Interviewer: A tryptophan on a loop stands out at this site, with arginines nearby. The target is a putative peptidoglycan binding domain-containing protein from Eubacteriales, possibly just one domain of it, and the binder is an antibody Fv.

Target sequence: MVCRRRILRIGNWGDDVAILQNTLASLDYYTGPIDGIFGPLTRQAVMRLQADNGLVPDGIVGPLTYNVIDQLVP

Starting design: VH: QVQLVQSGAEVKKPGASVKVSCKAFGYTFTDYFIHWVRQAPGQGLEWVGWIYLEYGETNYAQKFQGRVTMTRDTSISTAYMELSRLRSDDTAVYYCARAETGSNSPDIWGQGTMVTVSS VL: DIQMTQSPSSVSASVGDRVTIACRASESVDKQLNWYQQRPGKAPQLLIYAASKLQSGVPSRFSGSGSGTDFTLTINSLQPEDFATYYCQQDYDDEDTFGGGTKLEIK

Predicted starting complex, target first:
Amino acid sequence: MVCRRRILRIGNWGDDVAILQNTLASLDYYTGPIDGIFGPLTRQAVMRLQADNGLVPDGIVGPLTYNVIDQLVP
Amino acid sequence: QVQLVQSGAEVKKPGASVKVSCKAFGYTFTDYFIHWVRQAPGQGLEWVGWIYLEYGETNYAQKFQGRVTMTRDTSISTAYMELSRLRSDDTAVYYCARAETGSNSPDIWGQGTMVTVSS
Amino acid sequence: DIQMTQSPSSVSASVGDRVTIACRASESVDKQLNWYQQRPGKAPQLLIYAASKLQSGVPSRFSGSGSGTDFTLTINSLQPEDFATYYCQQDYDDEDTFGGGTKLEIK
């Protein structure tokens, strides 16, 4: 059973946000703290990743954005 | 002191729309949310949605999707909630509440706006 | 959507009593569970956020615990000003939801 990852956007917090921030940092999109808080810097990093990969840069990590991230991380 | 002041009570007929305002005083962070929460007479709290004030990004409860619009005017530190196609079960007190980005837990609440929908 | 179930719906207690209120989520909300107090005719006020963290200015007789689906608000040594309605609320999912509330009445 594949566990659904929640949609992440500004205002979310938790371990999954910290994992996202780590991943965005490893992909050179995020330079802020790995604090598990989805703030403006995390949103900006998601938007840049989305734009670079042909997605709508809405700053919301849903299934399409997760798919892009999964393909970019070995 | 920090406070949220809402517009006055409204009486509406079914099918109309209402727009409630929520003005922040004392301090304005560009990096915070306004939540809207309603409470029908004698009933519990019901989340309507939030708006992130800097970007105007919104998130609505599925029950209100298509009937609610949340907006803001950052130049006057004011958020708005508009609810359309009103019906009698929309009669409630509508609260606005502020939350900081890091917690997204509403901590400062407005006084509430009574909206009465009657034919 | 994650449904929040509070129990009991009401409780009668005396000043000095210890009161426990439960909140259950239909799915895990991790620790993203808040508690609010609402006095009659007033707006709600945040008591507890992140399951167990006291909001600034909240007396230490209030405490919260739990993780996942089962959460508890405890009021030790009940005071006259504590007679109110209490709500839990999750902010884990993209649609916040409140519990149905627990009315705490004087015995």
């Amino acid at each position: 059973m594949v566990c659904r990852r929640r949609i992440l956007r500004i205002g979310n917090w938790g371990d999954d946000v910290a994992i996202l921030q780590n991943t965005l940092a490893s992909l050179d999109y995020y330079t802020g703290p790995i604090d598990g808080i989805f703030g403006p810097l995390t949103r900006q990093a998601v938007m840049r990743l989305q734009a670079d990969n042909g997605l709508v840069p809405d700053g919301i990590v849903g299934p399409l954005t997760y798919n892009v991230i999964d393909q970019l991380v070995p | 002191q920090v406070q949220l002041v809402q517009s006055g009570a409204e009486v509406k007929k079914p099918g109309a729309s209402v727009k409630v305002s929520c003005k922040a005083f004392g301090y304005t962070f560009t990096d915070y949310f306004i939540h809207w929460v309603r409470q029908a007479p004698g009933q519990g709290l019901e989340w309507v949605g939030w708006i992130y004030l800097e970007y105007g990004e919104t998130n609505y409860a599925q029950k209100f999707q298509g009937r609610v619009t949340m907006t803001r005017d950052t130049s006057i530190s004011t958020a708005y909630m508009e609810l359309s196609r009103l019906r009698s079960d929309d009669t409630a007190v509508y609260y606005c509440a502020r939350a900081e980005t890091g917690s997204n837990s509403p901590d400062i609440w407005g006084q509430g706006t009574m909206v009465t929908v009657s034919s | 959507d994650i449904q929040m179930t509070q129990s009991p719906s009401s409780v009668s207690a005396s000043v000095g009593d210890r009161v426990t209120i439960a909140c259950r989520a239909s799915e895990s909300v991790d620790k993203q569970l808040n508690w609010y107090q609402q006095r009659p005719g007033k707006a709600p006020q945040l008591l507890i956020y992140a399951a167990s963290k006291l909001q600034s200015g909240v007396p230490s007789r209030f405490s919260g615990s739990g993780s996942g689906t089962d959460f508890t608000l405890t009021i030790n040594s009940l005071q006259p000003e504590d007679f109110a309605t209490y709500y839990c609320q999750q902010d884990y999912d993209d649609e916040d939801t409140f519990g149905g509330g627990t009315k705490l009445e004087i015995k």

How do they meet?

Designer: Every structure here is predicted, and every verdict on binding is computed from those structures rather than measured. Binder residues carry HC or LC for heavy or light chain, numbered sequentially along each; unprefixed residues are the target's. That tryptophan, Trp13, faces the LC along with Arg6, while the HC covers Arg9, Ile10, Gly11 and Arg43. The starting design is our first baseline.

Interviewer: Would you expect HC F33R/E57S with LC Y92N to help this binder engage the target?

Designer: No, it is predicted to hinder engagement, so the baseline stays. Originally, HC Phe33 rests against Ile10 and Gly11, HC Glu57 forms salt bridges with Arg9 and Arg43, and LC Tyr92 lies against Arg6. The variant has no reliable pose. Adding positive charge and removing an acid plausibly suits these arginines poorly, but no single substitution can be blamed.

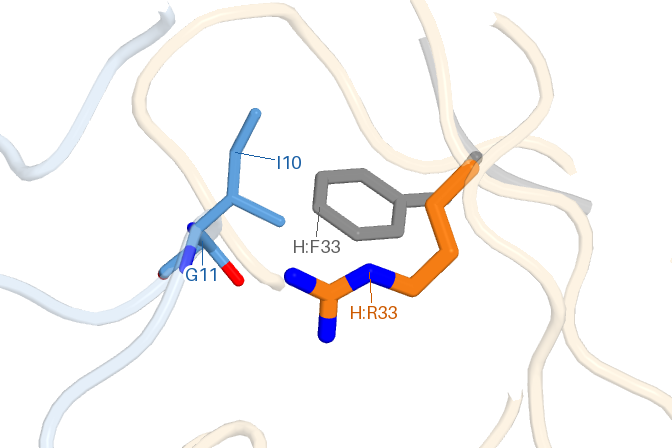
HC F33R is overlaid on the earlier pose, with the old side chain gray, the new one orange, and target Ile10 and Gly11 blue. Throughout, dashed lines are the polar contacts of just the one model drawn; the text goes by what most predictions agree on, which may be fewer bonds.

Interviewer: What happens to affinity when HC N104S is introduced?

Designer: Predicted affinity falls. HC Asn104, in CDR-H3, fits against Gly11, and with serine the binder cannot be placed with confidence. Glycine leaves the target's backbone accessible, and serine may be too short to reach it. Asparagine stays.

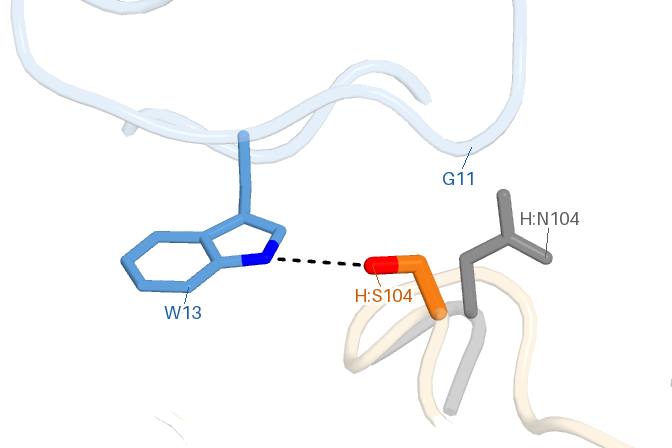
HC N104S is shown with target Gly11 and Trp13.

Interviewer: True or false: LC Q32H would outperform the baseline.

Designer: True, it is predicted to bind better. In CDR-L1, LC Gln32 hydrogen-bonds to Arg6 and leans on Trp13. Histidine gives up the Arg6 bond but keeps the packing, and hydrogen-bonds to both the backbone and side chain of Trp13. A compact polar ring seems well suited to this tryptophan. This design becomes the baseline.

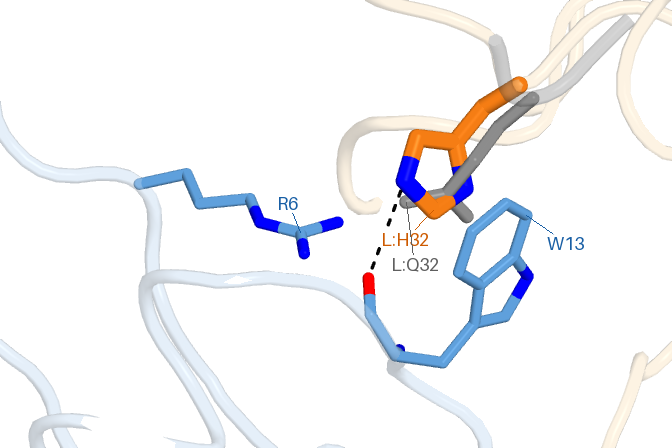
LC Q32H is shown with target Arg6 and Trp13.

Interviewer: Should I expect HC S103F to leave binding intact, or change it?

Designer: Change it, for the better, according to the prediction. HC Ser103 in CDR-H3 only grazes Trp13, whereas phenylalanine settles against it. The ring probably buries more of the broad indole surface than a small hydroxyl side chain can. The substitution is carried forward.

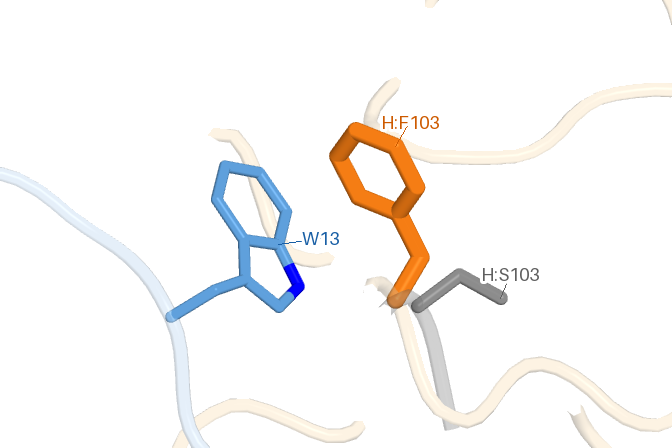
HC S103F is shown with target Trp13.

Interviewer: Would you expect HC N59Y to help?

Designer: No, modelled engagement gets worse. In this baseline, HC Asn59 of CDR-H2 hardly reaches Arg9. Tyrosine presses against that arginine, and LC Asp94 gains a salt bridge to it, but the backbone of HC Thr58 loses its hydrogen bond there. That bond may be worth more than the added contacts. The baseline keeps asparagine.

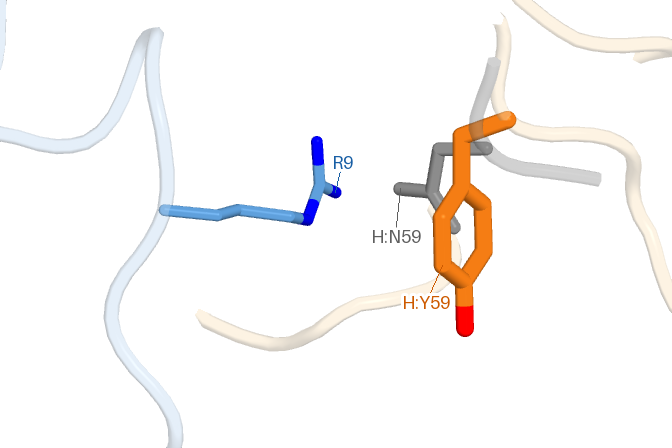
HC N59Y is shown with target Arg9.

Interviewer: What happens to affinity with HC Y55I?

Designer: Computed affinity holds about steady. HC Tyr55, in CDR-H2, spans Ile10, Pro40 and Arg43, while isoleucine retains only Arg43. Meanwhile, HC Tyr52 picks up Pro40 and HC Asn59 hydrogen-bonds to Arg9, which may compensate. With no clear gain, tyrosine stays.

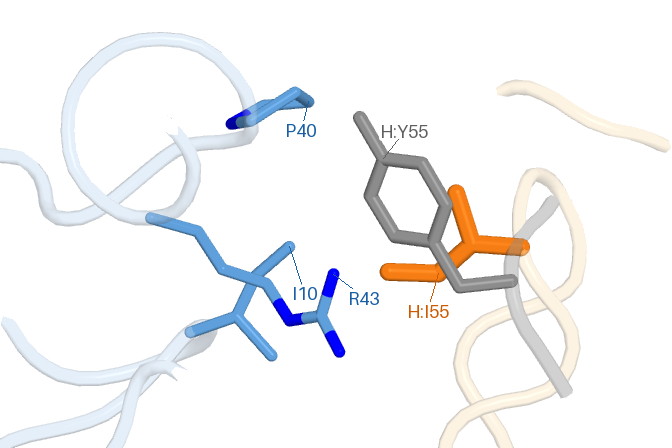
HC Y55I is shown with target Ile10, Pro40 and Arg43.

Interviewer: True or false: LC D91Q would bind better than the baseline.

Designer: True, in the prediction, and it joins the baseline. LC Asp91 in CDR-L3 has no consistent contact with the target, and glutamine merely brushes Arg6 and Asn12. Those contacts hardly explain the gain. One possibility is that a neutral amide is easier to shield from water than a carboxylate.

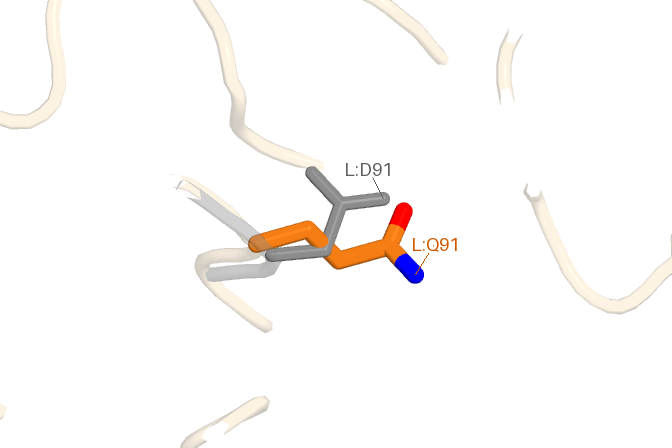
LC D91Q is shown, with no target residue close enough to draw.

Interviewer: On this baseline, should I expect HC Y55I to leave binding intact, or change it?

Designer: It is expected to leave binding about the same. Isoleucine again keeps Arg43 while letting go of Ile10 and Pro40, and HC Tyr52 again takes up Pro40. This time HC Glu57 also stops packing against Arg9. The aromatic ring appears dispensable, but replacing it brings no advantage, so the baseline stands.

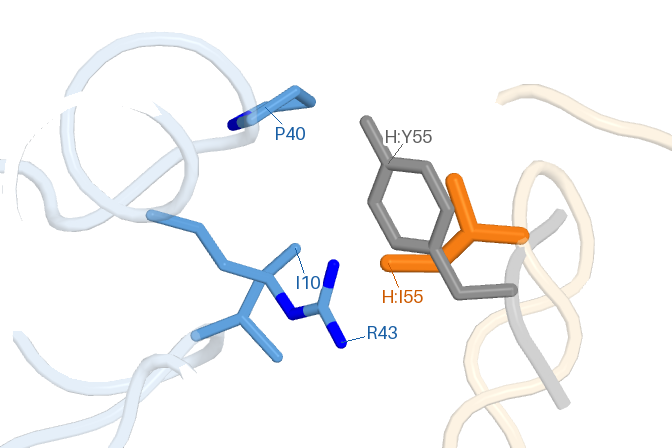
HC Y55I is shown in this background with target Ile10, Pro40 and Arg43.

Interviewer: Would you expect LC H32Y to help engagement?

Designer: No, the prediction is weaker binding. Tyrosine preserves the packing on Trp13 and the bond to its backbone, and adds packing and a hydrogen bond with Arg6. However, it loses histidine's bond to the Trp13 side chain. That loss or the larger ring could be responsible, though the contacts don't settle it. Histidine remains.

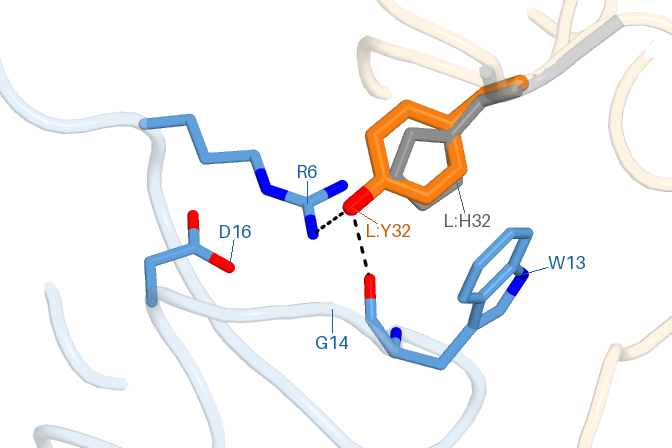
LC H32Y is shown with target Arg6, Trp13, Gly14 and Asp16.

Interviewer: What happens to affinity when HC T101L/F103Y and LC Y92E come in together?

Designer: Predicted affinity rises, and all three enter the baseline. In CDR-H3, HC Thr101 only skims Phe38, Gly39 and Pro40, whereas leucine lies against Gly39 and Pro40. HC Tyr103 stays on Trp13 and adds a backbone hydrogen bond to it. LC Glu92 gives up tyrosine's packing on Arg6 but keeps the backbone bond. Nearby, LC His32 trades its bond to the Trp13 side chain for one to Arg6.

Leucine's nonpolar reach may suit the proline, and an acid may suit the arginine's surroundings, but the credit belongs to the combination.

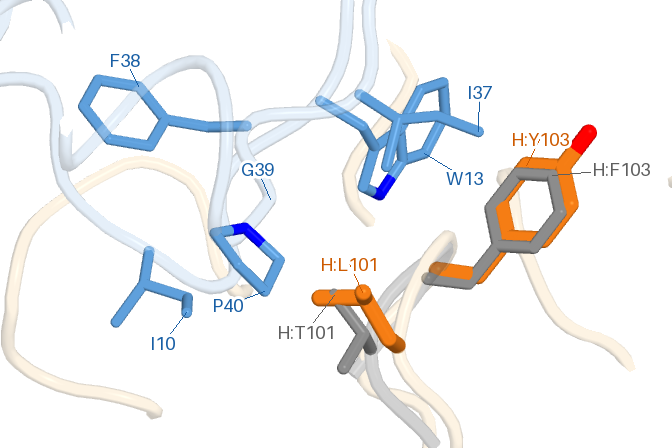
HC T101L/F103Y is shown with target Ile10, Trp13, Ile37, Phe38, Gly39 and Pro40.

Interviewer: True or false: HC F33M/L101V/G102Y would outperform the baseline.

Designer: False, it is predicted to underperform and is set aside. In CDR-H1, HC Met33 scarcely meets Ile10 and Gly11, which phenylalanine covers. HC Val101 contacts Ile10 instead of Gly39 and Pro40, and HC Tyr102 presses on Ile37, which glycine only grazes. Elsewhere, HC Tyr55 loses Ile10, HC Tyr103 its backbone bond to Trp13, and LC His32 its bond to Arg6. Such scattered losses suggest a shifted fit, without showing which substitution causes it.

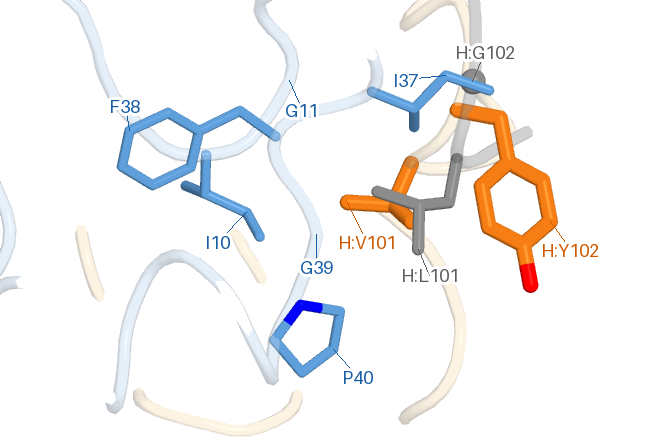
HC L101V/G102Y is shown with target Ile10, Gly11, Ile37, Phe38, Gly39 and Pro40.

Interviewer: Should I expect LC K31Y to change binding, or leave it intact?

Designer: Leave it intact, as modelled. Lysine and tyrosine alike make only glancing contact with Trp13 from this CDR-L1 position. An aromatic ring near the tryptophan seems to offer little unless it can lie against it. Lysine stays.

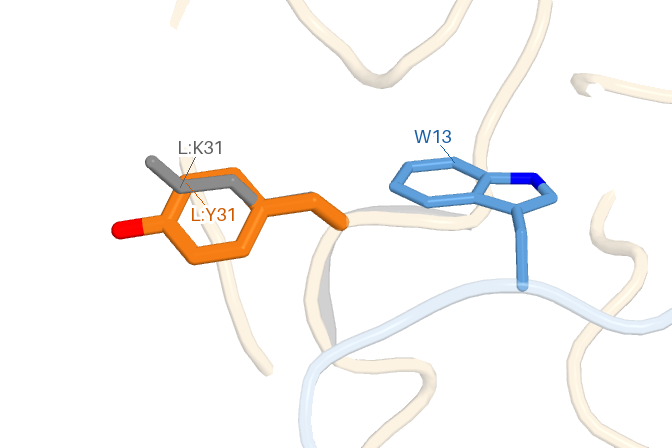
LC K31Y is shown with target Trp13.

Interviewer: Would you expect HC N104L to help the binder?

Designer: No, it is expected to hinder engagement. Leucine still sits against Gly11, but LC His32 loses its hydrogen bond to Arg6. Since both the smaller serine and the similarly sized, nonpolar leucine do worse, the position may need asparagine's combination of reach and polarity. The baseline is unchanged.

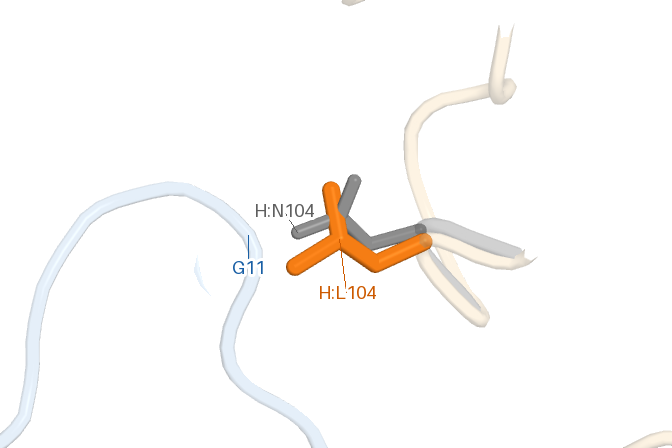
HC N104L is shown with target Gly11.

Interviewer: What does HC T58W do to affinity?

Designer: Modelled affinity stays about level. This CDR-H2 residue hydrogen-bonds to Arg9 through its own backbone, and tryptophan does so just as threonine does. That is probably why such a large change of side chain matters so little. Threonine is retained.

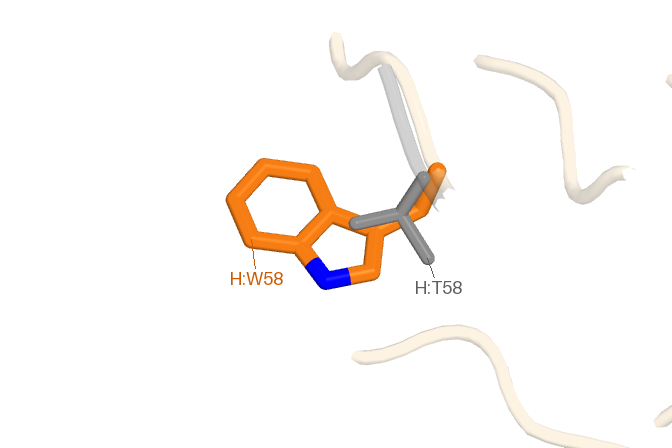
HC T58W is shown, with no target residue near enough to draw.

Interviewer: True or false: HC G102W would beat the baseline.

Designer: False, its predicted binding is worse, so glycine stays. HC Gly102 in CDR-H3 lightly touches Gly11, Asn12, Trp13 and Ile37, while tryptophan packs against Ile37 alone. The loop may need glycine's small size or backbone freedom to sit close to the target. The design containing HC Tyr102 fits that reading, though it carries other substitutions too.

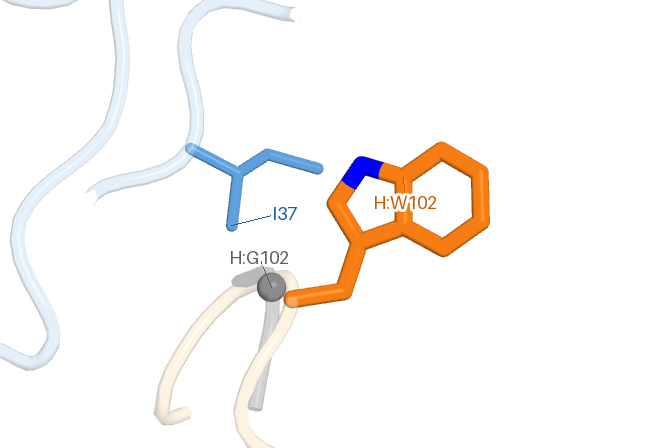
HC G102W is shown with target Ile37.

Interviewer: Which design comes out best overall?

Designer: The one carrying HC T101L/S103Y and LC Q32H/D91Q/Y92E relative to the start. It is predicted to bind far better than the starting design, and its interface is modelled with confidence.

Final design: VH: QVQLVQSGAEVKKPGASVKVSCKAFGYTFTDYFIHWVRQAPGQGLEWVGWIYLEYGETNYAQKFQGRVTMTRDTSISTAYMELSRLRSDDTAVYYCARAELGYNSPDIWGQGTMVTVSS VL: DIQMTQSPSSVSASVGDRVTIACRASESVDKHLNWYQQRPGKAPQLLIYAASKLQSGVPSRFSGSGSGTDFTLTINSLQPEDFATYYCQQQEDDEDTFGGGTKLEIK

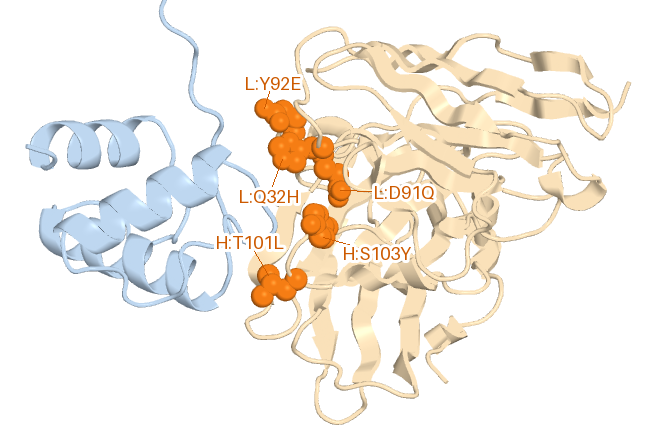
The whole final complex is shown with the target pale blue, the binder pale orange, and side chains that differ from the start as orange spheres.

Interviewer: So what does this target want from a binder?

Designer: The predictions favor rings against Trp13: histidine at HC-facing LC position 32 and an aromatic side chain at HC 103. Along Ile10 and Gly11, they favor a close fit, with glycine at HC 102, asparagine at HC 104, and aromatic cover from HC Phe33, HC Trp50 and HC Tyr52.

In the best design, HC Glu57 pairs with Arg9 and Arg43, while the backbones of HC 58 and LC 92 hold Arg9 and Arg6 respectively. Glutamine is preferred to aspartate at LC 91. Leucine at HC 101, against Gly39 and Pro40, is favored as part of a combination with HC Tyr103 and LC Glu92.

HC 55, HC 58 and LC 31 tolerate the substitutions tried. The predictions argue against bulk at HC 102, serine or leucine at HC 104, tyrosine at HC 59 or LC 32, and the combinations that replace HC Phe33. Here a larger side chain can add a contact and still lower predicted affinity, so weigh each new contact against those it displaces.